# Side-chain choices in a minibinder against holo-[acyl-carrier-protein] synthase

This site on holo-[acyl-carrier-protein] synthase poses a problem of mixed chemistry. Aromatic and aliphatic side chains lie among acidic residues and loops with exposed backbone, so a binder must cover nonpolar surface while accommodating polar groups that would otherwise face water. All structures and effects on binding described here come from computational prediction, not measurement.

Target sequence: MKIGIDITHLEDFTHFDESAVGVVFSPREWTEVDEHPNHLACKAGRFAAKEAVLKVLECGLGEIELVEIEILKAPSGKPCVTLSGRALESFHRHALNQLELSISHHRDYAVAVAVAAP

Starting binder sequence: QEKKAELKIVKTSFEAALLLQKLIKENKEEKKKTGKKPKKKSYVMVLDKNLPGGSKLVEGDNAKAIAGNITEEEFKKKYAQ

Folding the sequences together gives this model.
């Protein structure tokens, strides 16, 4: 079982705009975060989730792209992660089969936890 | 004579993400202004204490991984001017 956690400051995301598409967020992710009524918390929380997943994979940006860790909202409103490319390859290389996320924010901070299991 | 790549070094994935976005935005704005693809390359090295390090190349409106775990000194020798 592997776990990753990350915390971010909402104000750090005031300067993220559509130029983040293809670098940080996929086009589908961007549609959700940019249209969100609380877009800073959404951007910060999903970035924290990507960082938490990087810690689970023990990978950095020299190996994978942040867009390979795609976080979208299920109909229930729950964040769901989809891995692709080298992120998915790393996930399988670690013999992992399950990956769950939890994201929360309070005041100026967002936190995300990623838990992965065989 | 030829355009040299710029080296930028950051200590976190967040700083890398912010910088990569900025560099791509600048390249898109230059293309819009001049009508030509930018020729400038930027290498962004991430020296994160908690994750394996690595580097990205920004060329045009694209960012890609180009190196794994290397030292700052090795990166400067290979990619910096």
């Amino acid at each position: 079982m592997k776990i990753g956690i990350d915390i971010t400051h909402l104000e750090d995301f005031t300067h993220f705009d559509e130029s983040a598409v293809g670098v940080v967020f996929s086009p589908r992710e961007w549609t959700e975060v940019d249209e969100h009524p609380n877009h800073l918390a959404c951007k910060a929380g999903r970035f924290a989730a990507k960082e938490a997943v990087l810690k689970v994979l023990e990978c950095g940006l020299g190996e994978i792209e942040l867009v390979e860790i795609e976080i979208l909202k299920a109909p229930s409103g729950k964040p769901c992660v989809t891995l692709s490319g080298r992120a998915l390859e790393s996930f399988h290389r670690h013999a992992l089969n399950q990956l769950e996320l939890s994201i929360s924010h309070h005041r100026d901070y967002a936190v995300a936890v990623a838990v992965a299991a065989p | 004579q030829e355009k040299k790549a710029e080296l930028k070094i950051v200590k976190t994935s967040f700083e890398a993400a912010l910088l990569l976005q900025k560099l791509i935005k600048e390249n898109k704005e230059e293309k819009k202004k001049t009508g030509k693809k930018p020729k400038k390359k930027s290498y962004v090295m991430v020296l994160d204490k908690n994750l394996p390090g690595g580097s990205k190349l920004v060329e045009g409106d694209n960012a890609k991984a180009i190196a794994g775990n290397i030292t700052e000194e090795e990166f400067k020798k290979k990619y910096a001017q």

The 81-residue binder lays its first helix against the target's Phe16, Val23 and Phe47, while a loop and two strands meet the target segment from Leu54 to Glu65. Each step makes one or two swaps in the parent, the best design so far, and is judged against it.

## 1. F14I

Here is what F14I does to this binder: it lowers predicted affinity. In the parent, Phe14 of the first helix rests against the target's Asp12, Phe13, Phe16 and Phe47. The variant has no reliable placement, but a smaller, branched isoleucine probably cannot fill this aromatic cluster as the ring does. Phe14 stays.

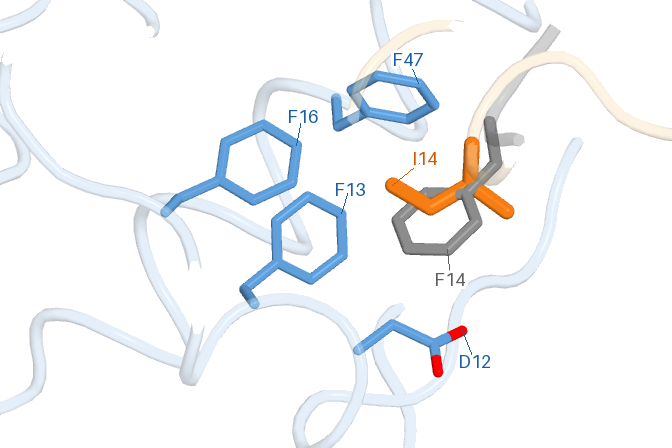
F14I beside target Asp12, Phe13, Phe16 and Phe47, with the old side chain gray, the new one orange and target residues blue. Only one of the repeated predictions is pictured each time, with dashes for its possible hydrogen bonds; the text follows the consensus of the predictions, so the two can differ.

## 2. Q21D/L51F

The modeled complex suggests that Q21D/L51F greatly loosens binding. The binder's helical Gln21 hydrogen-bonds to the backbone of target His15, Asp17 and Ala20, and its loop residue Leu51 touches target Leu54 and Lys55. Aspartate brings negative charge toward an acidic loop, while phenylalanine adds bulk. Either could explain the uncertain pose, and both are discarded.

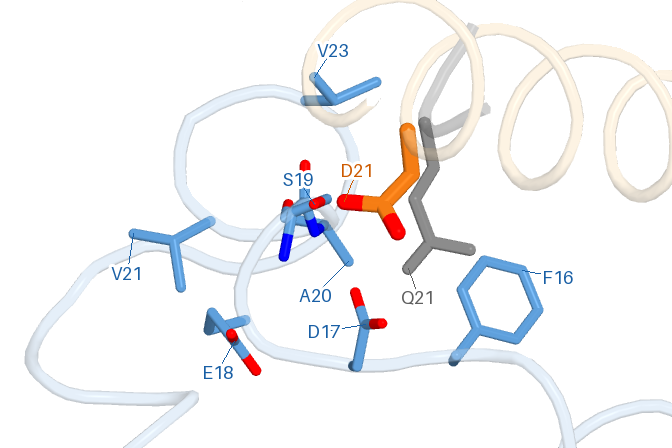
Q21D, overlaid on the parent's pose, near target Phe16, Asp17, Ser19 and Ala20.

## 3. G53S

Once G53S is made, the binder is expected to grip the target more loosely. Its Gly53 has no consistent target contact and the variant cannot be placed confidently, so contacts offer no explanation. The loop may need a backbone shape that favors glycine, which is retained.

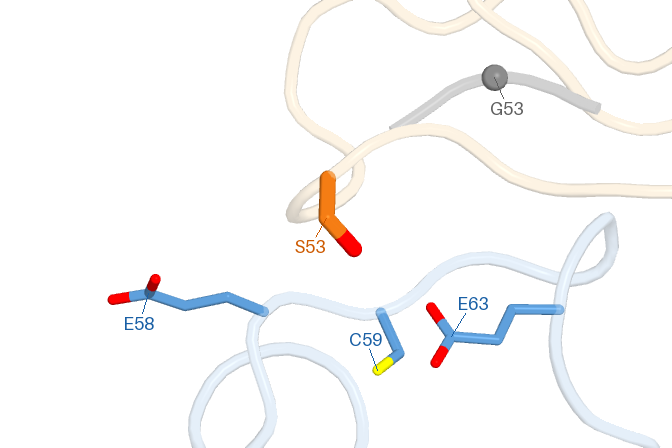
G53S, overlaid on the parent's pose, near target Glu58, Cys59 and Glu63.

## 4. L20I

The predicted effect of L20I is detrimental. Leu20, on the binder's first helix, leans on target Val23, whereas the variant lacks a dependable pose. Isoleucine is similarly nonpolar, which suggests that shape or helix preference matters. Leu20 remains.

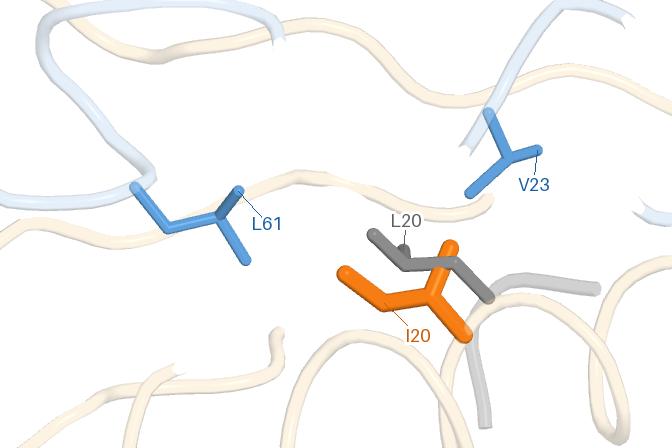
L20I beside target Val23 and Leu61.

## 5. K56H

K56H leaves predicted affinity about unchanged. Lys56, on the binder's third strand, touches target Leu61, hydrogen-bonds to the backbone of Leu61 and Ile64, and forms a salt bridge with Glu65. Histidine keeps only the Leu61 packing, so those polar bonds appear to add little net benefit. The parent stands.

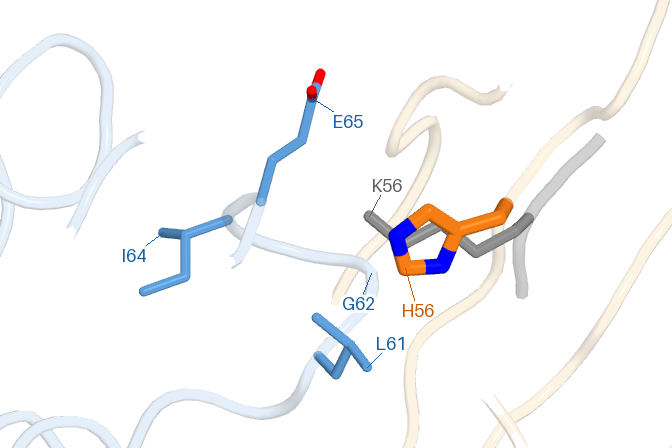
K56H beside target Leu61, Gly62, Ile64 and Glu65.

## 6. Q21E

Modeling suggests that Q21E loosens binding sharply. Besides its backbone hydrogen bonds, the binder's Gln21 lies against target Phe16, Ser19 and Ala20. Glutamate has nearly the same shape but loses the amide donor and puts negative charge near target Asp17, a plausible reason why no convincing pose emerges. The swap is dropped.

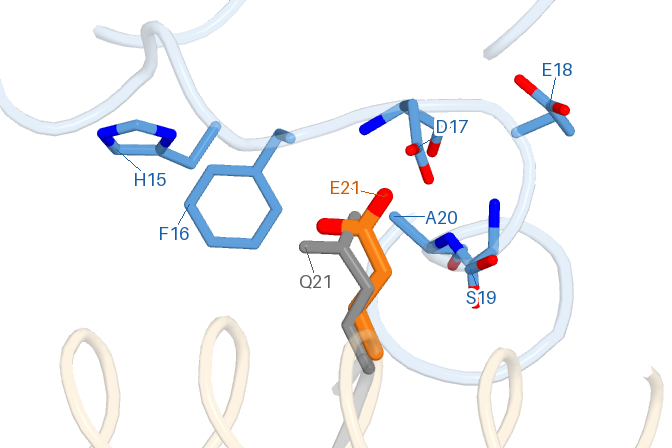
Q21E, overlaid on the parent's pose, near target His15, Phe16, Asp17 and Ala20.

## 7. Q21K

With Q21K in place, the binder is predicted to hold the target less tightly. The pose is again uncertain. Since a positive charge also fares worse than glutamine, the likely cost is stripping water from a charged group against the target surface. The parent is kept.

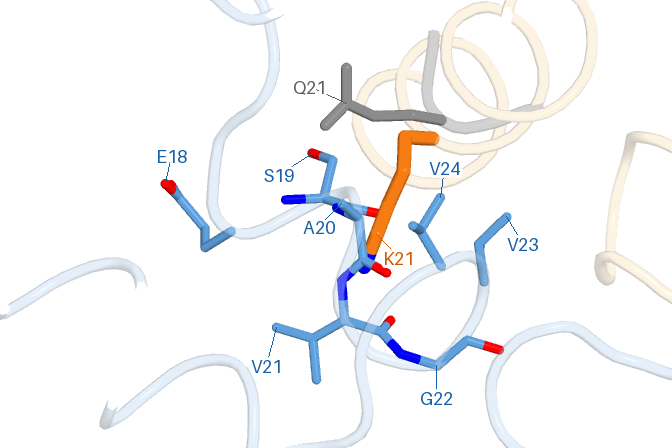
Q21K, overlaid on the parent's pose, near target Ser19, Ala20, Val23 and Val24.

## 8. L18K/S55V

The computed effect of L18K/S55V is favorable. Binder position 18, on the helix, trades a contact with target Phe16 for one with His15. On the third strand, Ser55 grazes target Leu61 and Gly62, and Val55 only Gly62; binder Ala65 also reaches target Glu63. Lysine may suit the acidic surroundings and valine the strand, but their contributions cannot be separated. Both enter the parent.

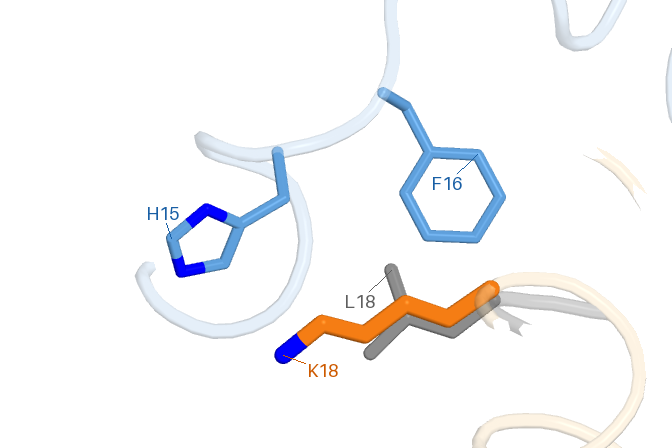
L18K beside target His15 and Phe16.

## 9. A17I

A17I lowers predicted affinity steeply. The binder's Ala17 fits its methyl group against target Phe16 and Phe47. With isoleucine there is no trustworthy pose, probably because the larger side chain holds the helix away from these rings. Ala17 stays.

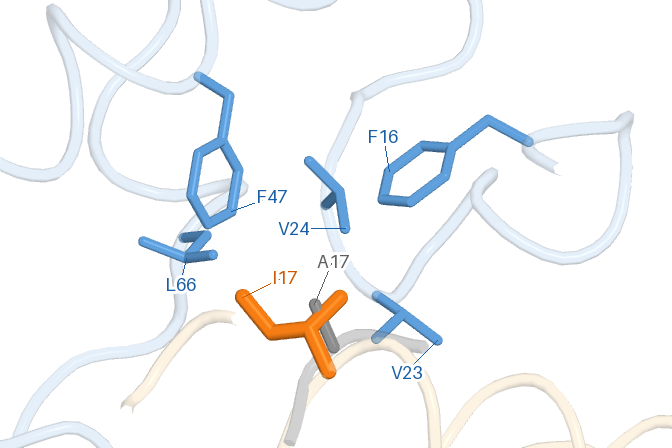
A17I among target Phe16, Val23, Val24, Phe47 and Leu66.

## 10. K56F

The model indicates that K56F tightens binding substantially. Binder position 56 gives up its hydrogen bonds and salt bridge, and the ring lies across target Leu61, Gly62 and Glu65. Neighboring contacts rearrange, with binder Val46 now meeting Leu61. Covering this loop with a nonpolar face seems worth more than pairing charges, and the smaller, more polar histidine presumably offered too little such surface. Phe56 is carried forward.

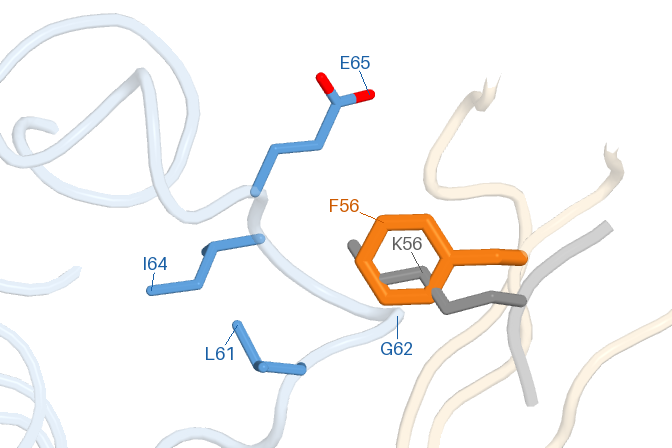
K56F beside target Leu61, Gly62, Ile64 and Glu65.

## 11. L20Y/I66V

After L20Y/I66V, the binder is expected to grip far more loosely. Its Tyr20 leaves target Val23 and merely brushes Leu61, while Val66, on the fourth strand, loses a backbone hydrogen bond to target Gly62. Binder Gln21 also loses its bonds to target His15 and Ala20. Despite new contacts elsewhere, both helix and strand appear disturbed. Neither swap can be singled out, and neither is kept.

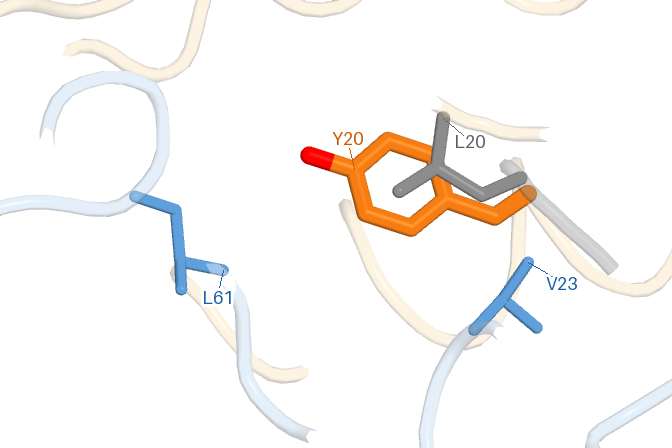
L20Y beside target Val23 and Leu61.

## 12. P52Y

The effect of P52Y on modeled binding is unfavorable. The binder's Pro52 skims target Glu58 and Gly60, while tyrosine finds no lasting partner. Binder Leu51 loses target Glu58, and Gln21 loses its bonds to target His15 and Asp17. Proline may serve mainly to stiffen the loop, and it stays.

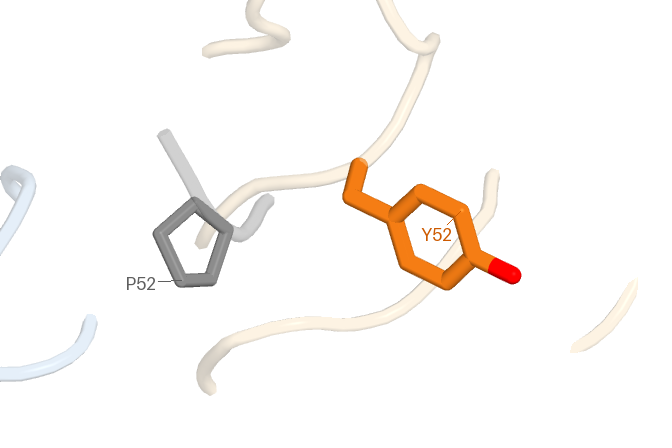
P52Y, with the old binder overlaid on the new pose and no target residue close enough to draw.

## 13. S13N/G54K

S13N/G54K causes a large fall in predicted affinity. The parent's helical Ser13 hydrogen-bonds to target Glu51 and touches Leu61, while its Gly54 only just reaches target Leu61, Gly62 and Glu63. The variant's placement is unreliable. Asparagine may have unsuitable geometry, or lysine may crowd the start of the third strand. Both are discarded.

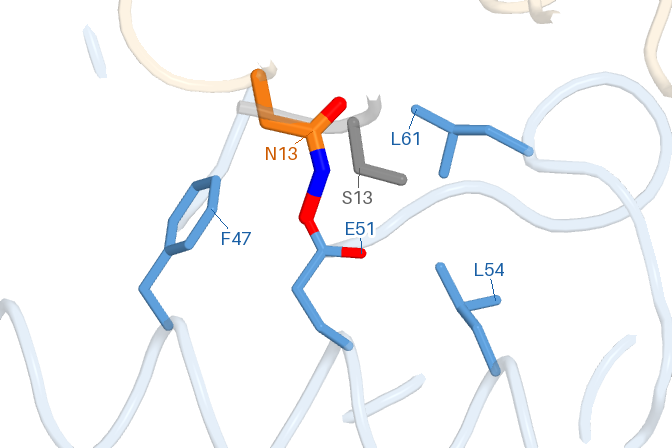
S13N near target Phe47, Glu51, Leu54 and Leu61.

## 14. L51A/A65P

The modeled complex points to much looser binding with L51A/A65P. Binder Leu51 covers target Glu58, Cys59 and Gly60, a stretch that alanine hardly reaches. Pro65, on the fourth strand, keeps alanine's packing but lacks a backbone NH, and the hydrogen bond to target Glu65 disappears. So do the backbone bonds from binder Ile66 and Ala67 to target Gly62. Both swaps plausibly contribute, and the parent stands.

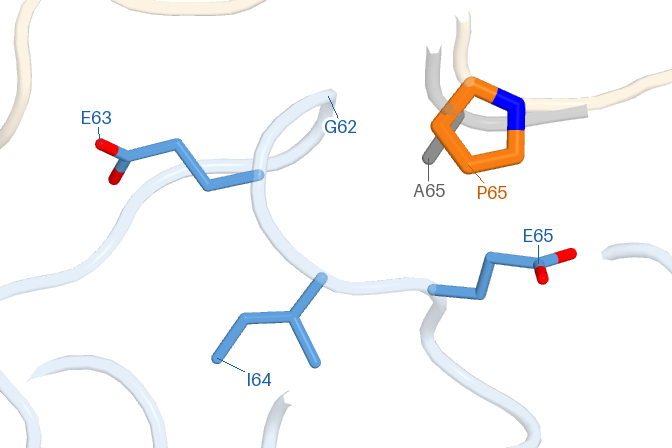
A65P beside target Gly62, Glu63, Ile64 and Glu65.

## 15. Q21M

Once Q21M is made, the binder is predicted to grip more tightly. Its Met21 forfeits glutamine's hydrogen bonds but retains contact with target Phe16, Ser19 and Ala20, and adds Val23. Together with the charged variants, this suggests that the position needs neutrality and packing more than hydrogen bonding. Met21 joins the parent.

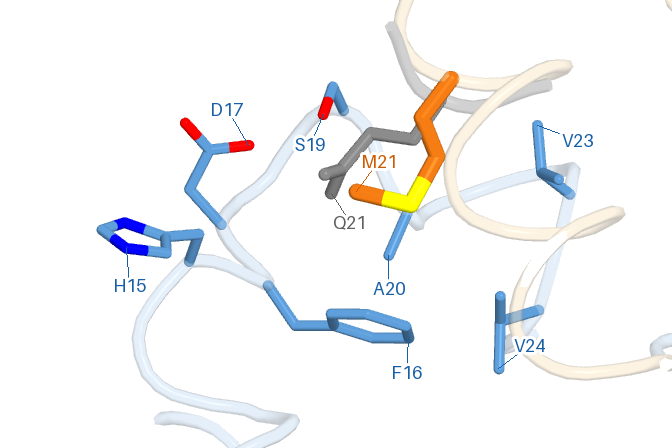
Q21M among target His15, Phe16, Asp17, Ser19, Ala20 and Val23.

## 16. S13H/I24V

The predicted effect of S13H/I24V is beneficial. The binder's His13 preserves the hydrogen bond to target Glu51, adds one to the Leu61 backbone, and rests against Glu51, Gly60 and Leu61. Further along the helix, Val24 only grazes target Val23, as isoleucine did. A few contacts lapse elsewhere. The new contacts point toward histidine, although it is not tested alone. Both swaps are kept.

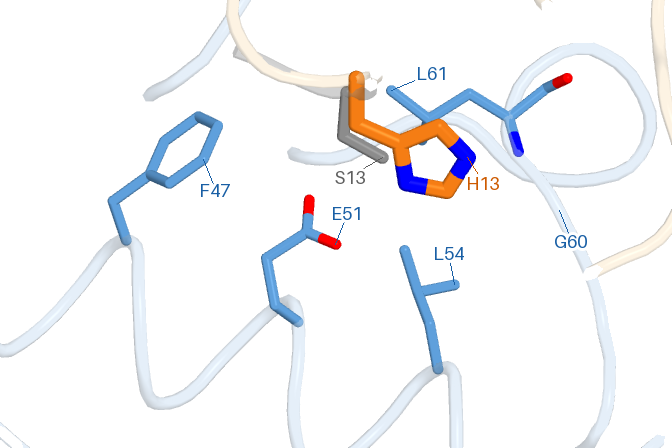
S13H among target Phe47, Glu51, Leu54, Gly60 and Leu61.

## What the target asks of a binder

The best design carries S13H/L18K/Q21M/I24V/S55V/K56F. It has a confidently modeled interface and is predicted to bind far better than the starting binder.

Final binder sequence: QEKKAELKIVKTHFEAAKLLMKLVKENKEEKKKTGKKPKKKSYVMVLDKNLPGGVFLVEGDNAKAIAGNITEEEFKKKYAQ

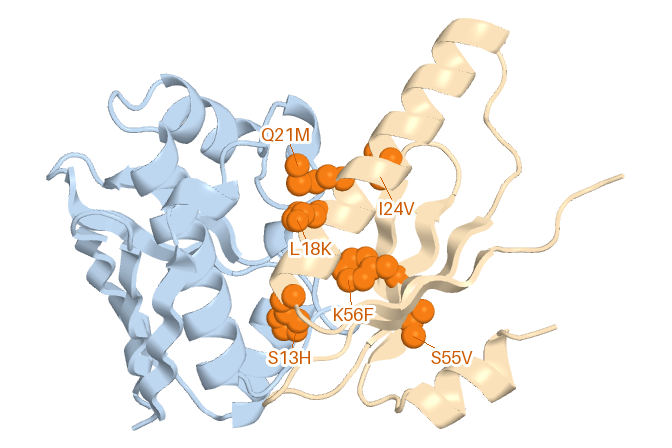
The final complex, with the target pale blue, the binder pale orange and side chains that differ from the start as orange spheres.

Along the binder's helix, the predictions favor an aromatic ring at 14 and a small residue at 17, both against target Phe16 and Phe47. They favor leucine at 20 and a neutral, flexible, nonpolar side chain at 21, both reaching target Val23. Histidine at 13 appears to suit target Glu51 and Leu61, on evidence from a paired swap.

Against the target loop from Glu58 to Glu65, they favor phenylalanine at binder position 56, with Pro52 and Gly53 preserved. Paired swaps also argue, less directly, for keeping Leu51 and the backbone hydrogen bonds of binder residues 65 to 67. The changes to avoid, by these predictions, are charge of either sign at 21, bulk at 17, isoleucine at 14 or 20, and probably proline in the strand that pairs with the target's backbone.